Interviewer: A tyrosine sits among the nonpolar side chains of a target helix, with acidic residues nearby. The protein is a DUF5655 domain-containing protein from Microvirga, possibly just one domain of it.

The target sequence is: MPQSRRNRREILHGPDICRDQIEQKIIRAYVQLAVAQDCNDGFRIVMLARFGGLEVRLTKTPQAGAPPSLPSYWLEIYSRKSGSTIDRFECLEFDEGELAAAVEFVCRAKQRHQALN

The starting design, a 76-residue minibinder, is: SEEEERRRREKRIRIRKLYREIKELEKELRELEKELEKAEKEGKEKEAKRIEEEMRRVREEKMKKAEISLSVFDSQ

How do they meet?

Designer: That tyrosine is the target's Tyr30. Two binder helices cover it and target Ile27, Val31 and Val35, with salt bridges to target Asp20, Glu23, Arg28 and Glu96. All structures and outcomes here are computed predictions, untested by experiment. Each trial alters the incumbent, the best binder so far.

Interviewer: What happens with E26Q+E33M+F73I+D74E?

Designer: Binder Glu26 hydrogen-bonds to target Tyr30, and Glu33 grazes target Gln63. Phe73 lies against target Gln24, Ile27 and Arg28, and Asp74 pairs with that arginine. The set is predicted to be tolerated, without gain, so the incumbent stays. Gln26 bonds to target Tyr73 instead, Ile73 contacts only Arg28, and Glu74 keeps the salt bridge. The original contacts appear to have some slack.

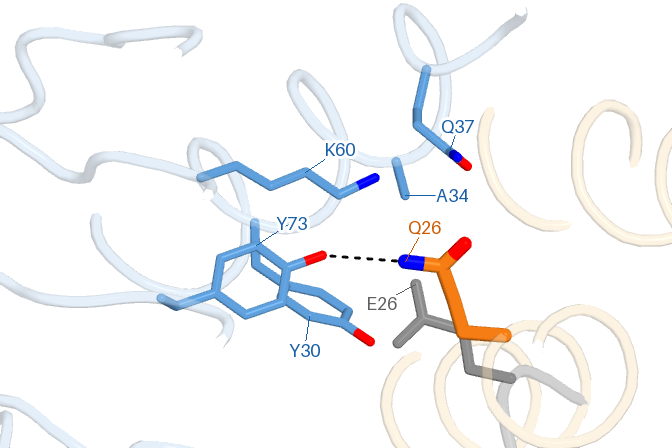
E26Q near target Tyr30 and Tyr73, with the old side chain gray, the new one orange and target residues blue. In every panel, a dashed line is a polar contact in that particular model; the text follows the consensus of the predictions, so the two can differ.

Interviewer: And Y19N+E26K?

Designer: Binder Tyr19 nestles against target Ile27, Tyr30 and Leu99 and hydrogen-bonds to the backbone of target Phe94 and Asp95. Glu26 bonds to target Tyr30. The pair is predicted to be severely damaging, and no reliable binding arrangement emerges. Asparagine may be too small and polar for that hydrophobic patch, but the charge reversal at 26 could also be responsible.

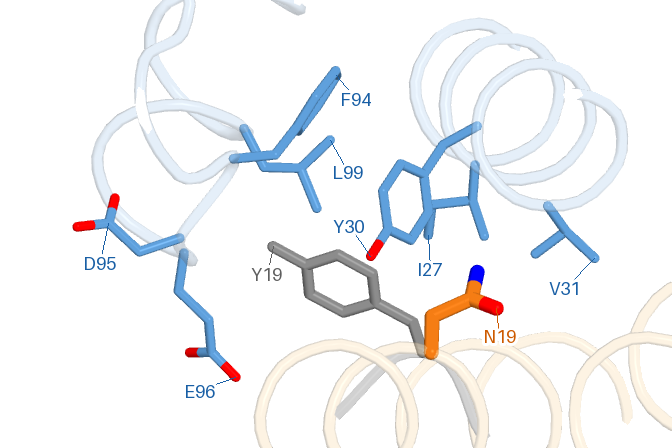
Y19N laid onto the earlier design's pose, near target Ile27, Tyr30 and Leu99.

Interviewer: How about K11W+M63F+A66Y+D74E?

Designer: Binder Lys11 brushes target Gln24, Met63 and Ala66 rest on target Val35, and Asp74 pairs with target Arg28. This variant is predicted to bind more weakly. Trp11 meets Gln24 and Tyr66 covers target Val31, Ala34 and Val35, but Phe63 and Glu74 hold nothing steadily. Binder residues 22 and 26 stop packing against target Tyr30, so the added bulk may disturb how the helices sit.

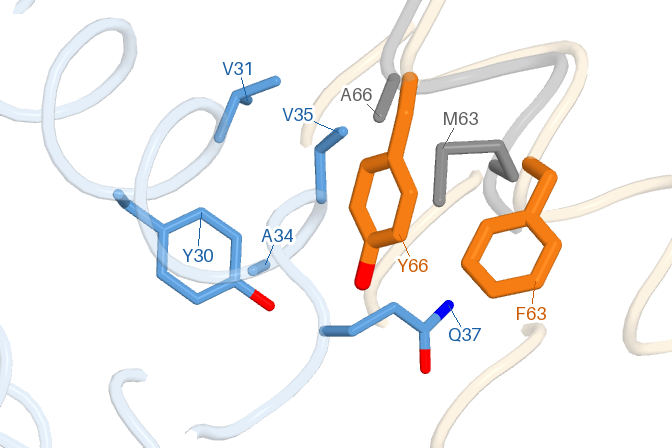
A66Y and M63F near target Val31, Ala34 and Val35.

Interviewer: What of E26K+A66I+L70Y+F73S?

Designer: In order, the original residues contact target Tyr30, Val35, Val31 and the Gln24, Ile27 and Arg28 patch. The predicted effect is strongly negative, leaving no trustworthy pose. Serine removes a broad nonpolar surface, while isoleucine and tyrosine may crowd the valines. E26K recurs too, though it is not isolated.

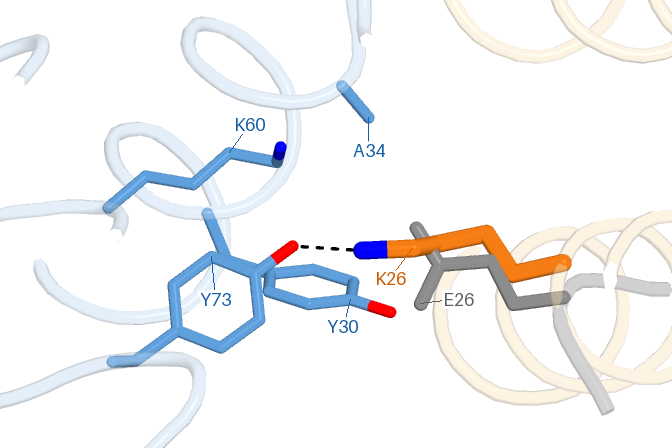
E26K near target Tyr30, Lys60 and Tyr73.

Interviewer: Consider R20P+E26Q+R30K+F73W.

Designer: Binder Arg20 pairs with target Glu96, Glu26 bonds to target Tyr30, Arg30 skims target Glu93, and Phe73 covers the patch around target Ile27. These substitutions are predicted to destabilize the complex greatly. Gln26, Lys30 and Trp73 hydrogen-bond to target Tyr73, Ser72 and Gln24, respectively, but the Glu96 salt bridge disappears. Proline is a plausible culprit, since it removes the charge and interrupts helical backbone bonding.

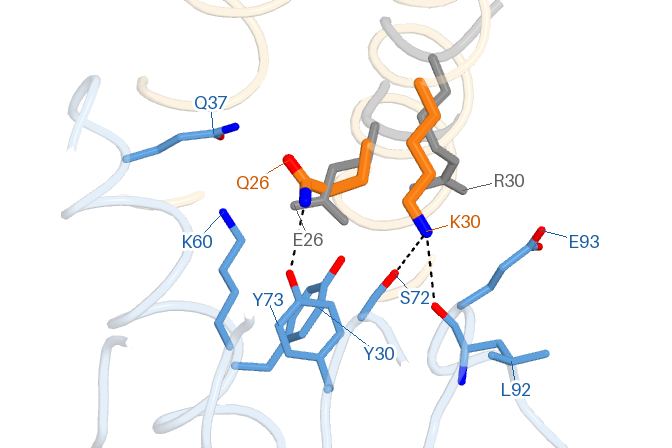
E26Q and R30K near target Tyr30, Ser72, Tyr73 and Glu93.

Interviewer: And E5R+R8Y+A66M+D74P?

Designer: Binder Glu5 and Arg8 have no stable partners, Ala66 touches target Val35, and Asp74 pairs with target Arg28. Binding is predicted to be much weaker. The binder shifts, Met66 spreads over target Val31, Ala34 and Val35, and Tyr8 makes only glancing contacts. Pro74 gives up the salt bridge and may distort the helix end, while the larger residue at 66 could be displacing the binder.

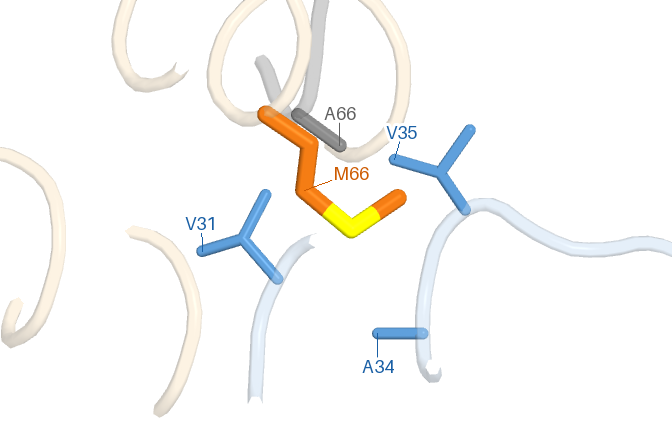
A66M near target Val31, Ala34 and Val35.

Interviewer: What does S1R+R16E do?

Designer: Binder Ser1 has no lasting contact, whereas Arg16 forms a salt bridge with target Glu23. The pair is predicted to be damaging. Arg1 finds no partner, and Glu16 puts a negative charge beside Glu23. Repulsion is the likely explanation, even though binder Arg12 picks up a bridge to that glutamate.

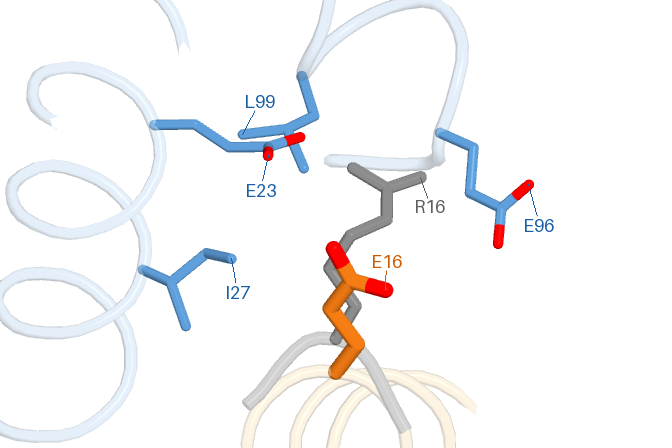
R16E near target Glu23 and Glu96.

Interviewer: How does M63H+F73L fare?

Designer: Binder Met63 rests on target Val35, and Phe73 on target Gln24, Ile27 and Arg28. The pair is predicted to be advantageous and becomes the incumbent. His63 only brushes Val35, Leu73 retains Gln24 and Arg28, and binder Leu70 now reaches Arg28 as well. Leucine may let the helix settle differently, but the contacts do not clearly explain the gain or assign it to either substitution.

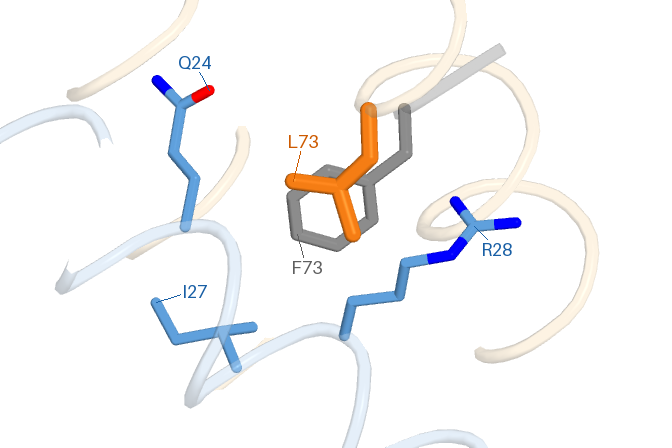
F73L near target Gln24, Ile27 and Arg28.

Interviewer: What about S1R+R30F+A66Y+L73Q?

Designer: Binder Ser1 and Arg30 lack steady partners, Ala66 grazes target Val31 and Val35, and Leu73 lies on target Gln24 and Arg28. Here the predicted effect is negative. Phe30 reaches target Pro68, Ser69 and Leu70, and Gln73 hydrogen-bonds to Arg28. Tyr66 presses against Val31, while binder Ser69 and Leu70 lose it. That suggests a large residue at 66 gains contacts at its neighbors' expense.

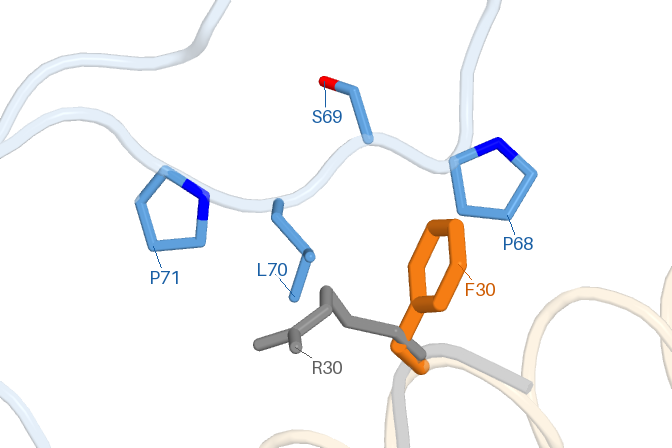
R30F near target Pro68, Ser69 and Leu70.

Interviewer: Take I15V+I22S+K23R+L73I.

Designer: Binder Ile15 touches target Ile27, and Ile22 target Tyr30 and Val31. Lys23 lies along Tyr30 and bonds to the backbone of target Glu93 and Phe94, while Leu73 meets target Gln24 and Arg28. Predicted binding is essentially unchanged, so the incumbent stands. Val15 keeps Ile27, Ile73 contacts Ile27 and Arg28, and Arg23 keeps the Phe94 bond. These conservative swaps seem to preserve enough, although Ser22 hardly reaches Tyr30.

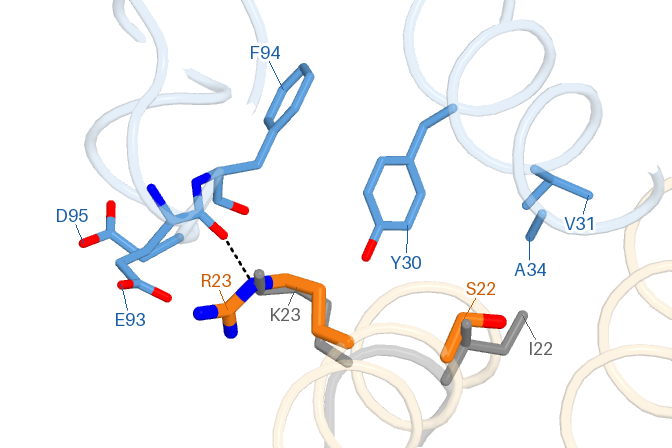
K23R and I22S near target Tyr30, Val31 and Phe94.

Interviewer: And R16H+I22V?

Designer: Binder Arg16 pairs with target Glu23, and Ile22 contacts target Tyr30 and Val31. Together the substitutions are predicted to be neutral and are not kept. His16 hydrogen-bonds to Glu23 and target Glu96, binder Arg12 bridges to Glu23, and Val22 keeps Tyr30. A hydrogen-bond donor apparently suffices at 16, at least with an arginine nearby.

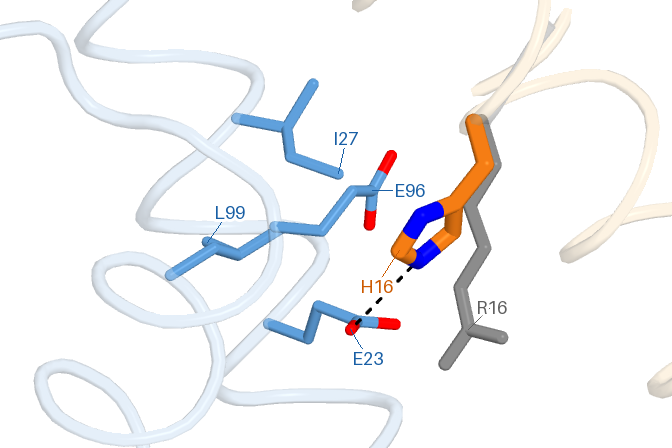
R16H near target Glu23 and Glu96.

Interviewer: What comes of E26V+K27R+E40R+S69T?

Designer: Binder Glu26 bonds to target Tyr30, Ser69 touches target Val31, and Lys27 and Glu40 have no regular partners. The variant is predicted to bind more tightly, and it takes over as incumbent. Val26 lightly meets target Tyr30, Ala34 and Gln37, Thr69 stays on Val31, and neither new arginine makes steady contact. Binder Arg8 and Arg59 gain packing against target Ile17 and Asp38, respectively. A more positive binder may suit this acidic site, though no substitution can be credited individually.

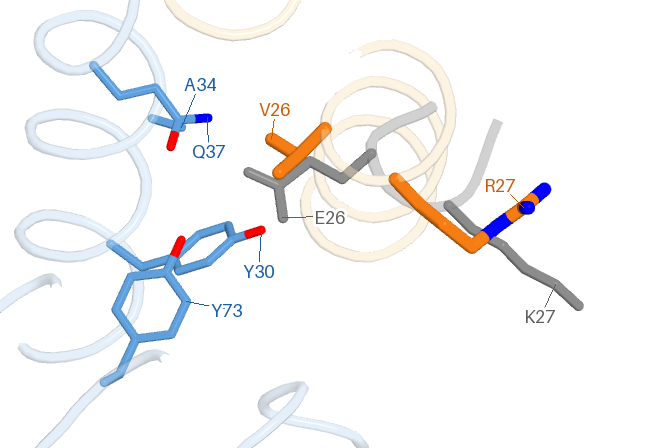
E26V and K27R with target Tyr30, Ala34 and Gln37.

Interviewer: How about E5Q+I22V+R30L+R59K?

Designer: Binder Glu5 skims target His13, Ile22 rests on target Val31, and Arg30 and Arg59 pair with target Glu93 and Asp38. No real change in binding is predicted, so the incumbent remains. Both salt bridges go and Val22 makes only light contacts, but Leu30 finds target Leu70 and Lys59 still touches Asp38. Either those bridges contribute little or new packing offsets their loss.

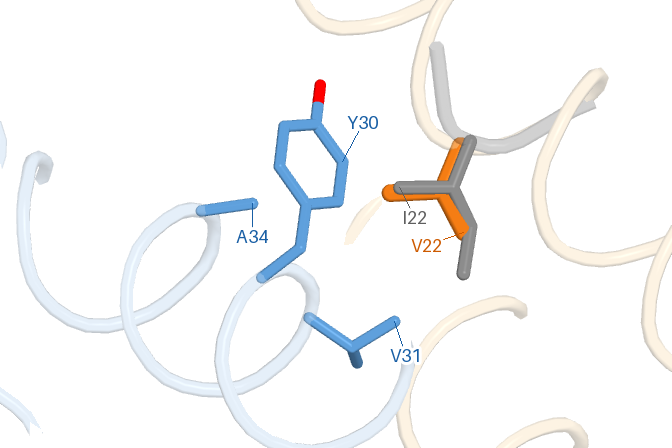
I22V near target Tyr30, Val31 and Ala34.

Interviewer: Consider R8Y+R30A+L70F+L73F.

Designer: Binder Arg8 touches target Ile17, Arg30 pairs with target Glu93, Leu70 sits on target Val31, and Leu73 on target Gln24 and Arg28. The set is predicted to be tolerated, without displacing the incumbent. Tyr8, Phe70 and Phe73 add contacts with target Asp20, Gln32 and Ile27, respectively, while Ala30 loses the bridge. There seems to be room for rings here, with no net benefit.

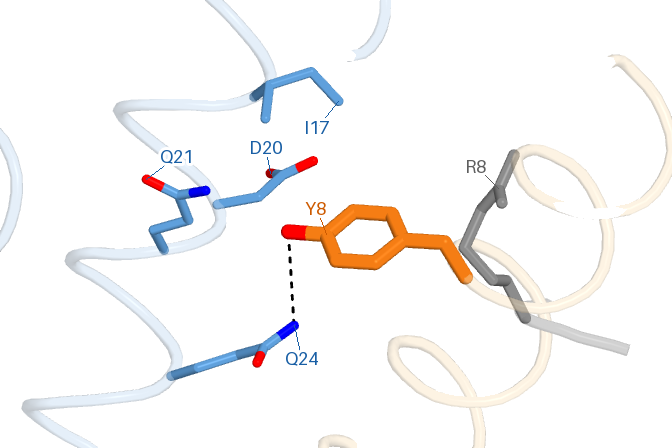
R8Y near target Ile17 and Asp20.

Interviewer: What happens with R16H+Y19K+L29R+L73R?

Designer: Binder Arg16 pairs with target Glu23, Tyr19 fills the patch at target Ile27, Tyr30 and Leu99, Leu29 has no steady partner, and Leu73 meets target Gln24 and Arg28. The combination is predicted to destabilize the complex severely, and no dependable pose is found. R16H was tolerated earlier, which points toward the others. Lys19 would put a charge on a nonpolar surface, and Arg73 could repel Arg28.

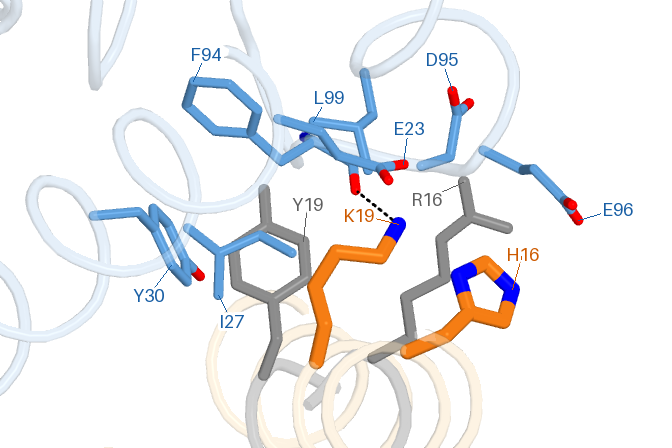
Y19K and R16H near target Glu23, Ile27, Tyr30 and Leu99.

Interviewer: And I15L+Y19M+R59F+K62R?

Designer: Binder Ile15 and Tyr19 share target Ile27, and Tyr19 also bonds to the backbone of target Phe94. Arg59 and Lys62 pair with target Asp38. The predicted effect is negligible, and the incumbent holds. Leu15 moves to target Gln24, both Asp38 bridges vanish, and Arg62 retains a backbone bond to target Ala34. Met19 lies against target Ile27, Tyr30 and Phe94, suggesting that packing matters more there than the tyrosine's hydrogen bond.

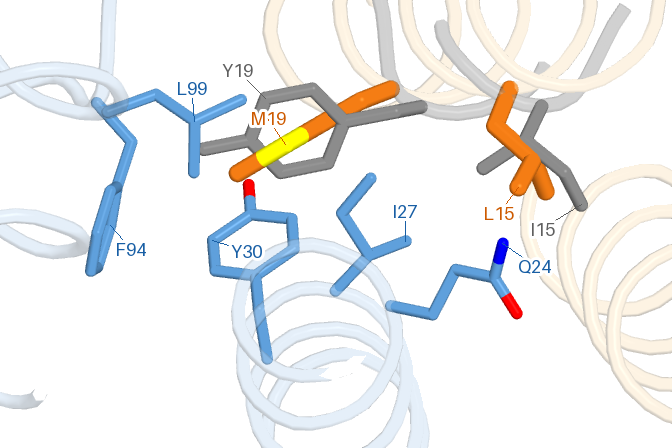
Y19M and I15L near target Gln24, Ile27, Tyr30 and Phe94.

Interviewer: What of Y19H+E33S+R59M+L73F?

Designer: Binder Tyr19 covers target Ile27, Tyr30 and Leu99, Glu33 has no fixed partner, Arg59 pairs with target Asp38, and Leu73 meets target Gln24 and Arg28. The variant is predicted to bind about equally well and is not adopted. The pose shifts, with His19 keeping only Ile27, Met59 reaching target Pro68 and Ser69, and Phe73 adding Ile27 and target Val31. That wider packing may compensate for the smaller ring at 19.

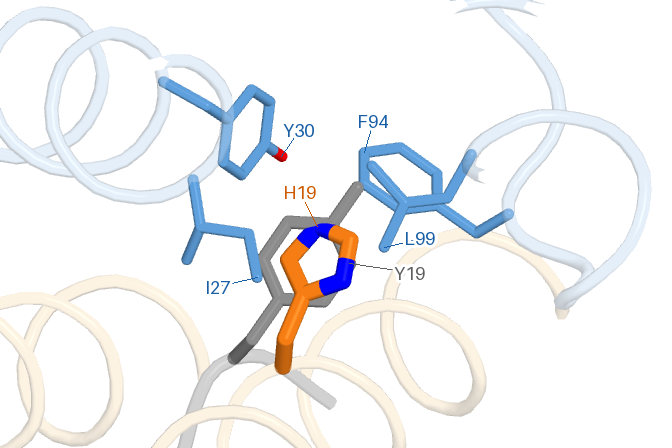
Y19H near target Ile27, Tyr30 and Leu99.

Interviewer: Which design comes out best overall?

Designer: The one carrying M63H+F73L and E26V+K27R+E40R+S69T. It is predicted to bind more tightly than the starting design, with a confidently modelled interface.

Its sequence is: SEEEERRRREKRIRIRKLYREIKELVRELRELEKELEKARKEGKEKEAKRIEEEMRRVREEKHKKAEITLSVLDSQ

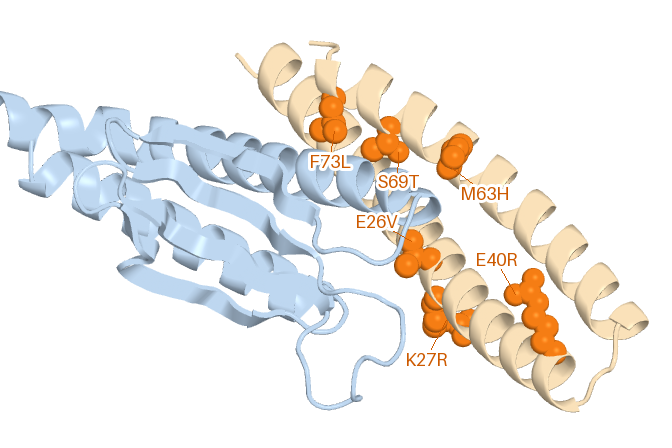
The final complex, with the target pale blue, the binder pale orange and side chains that differ from the start as orange spheres.

Interviewer: So what does this target want from a binder?

Designer: The predictions favor nonpolar coverage of target Ile27, Tyr30, Val31 and Leu99, supplied by binder Ile15, Tyr19, Ile22, Thr69 and Leu70. Position 19 accepts tyrosine, methionine or histidine, whereas variants with asparagine or lysine fare very poorly. Position 73 suits leucine, isoleucine or phenylalanine against target Arg28, with an acidic residue at 74 to pair with it.

Around that core, they favor basic residues at binder positions 12, 16 and 20, facing target Asp20, Glu23 and Glu96, and at 23, bonding to the backbone of target Phe94. Salt bridges to target Asp38 and Glu93 look replaceable. They disfavor an acid at 16, lysine at 26, bulk at 66 and prolines within the helices, although each of those appears only alongside other substitutions.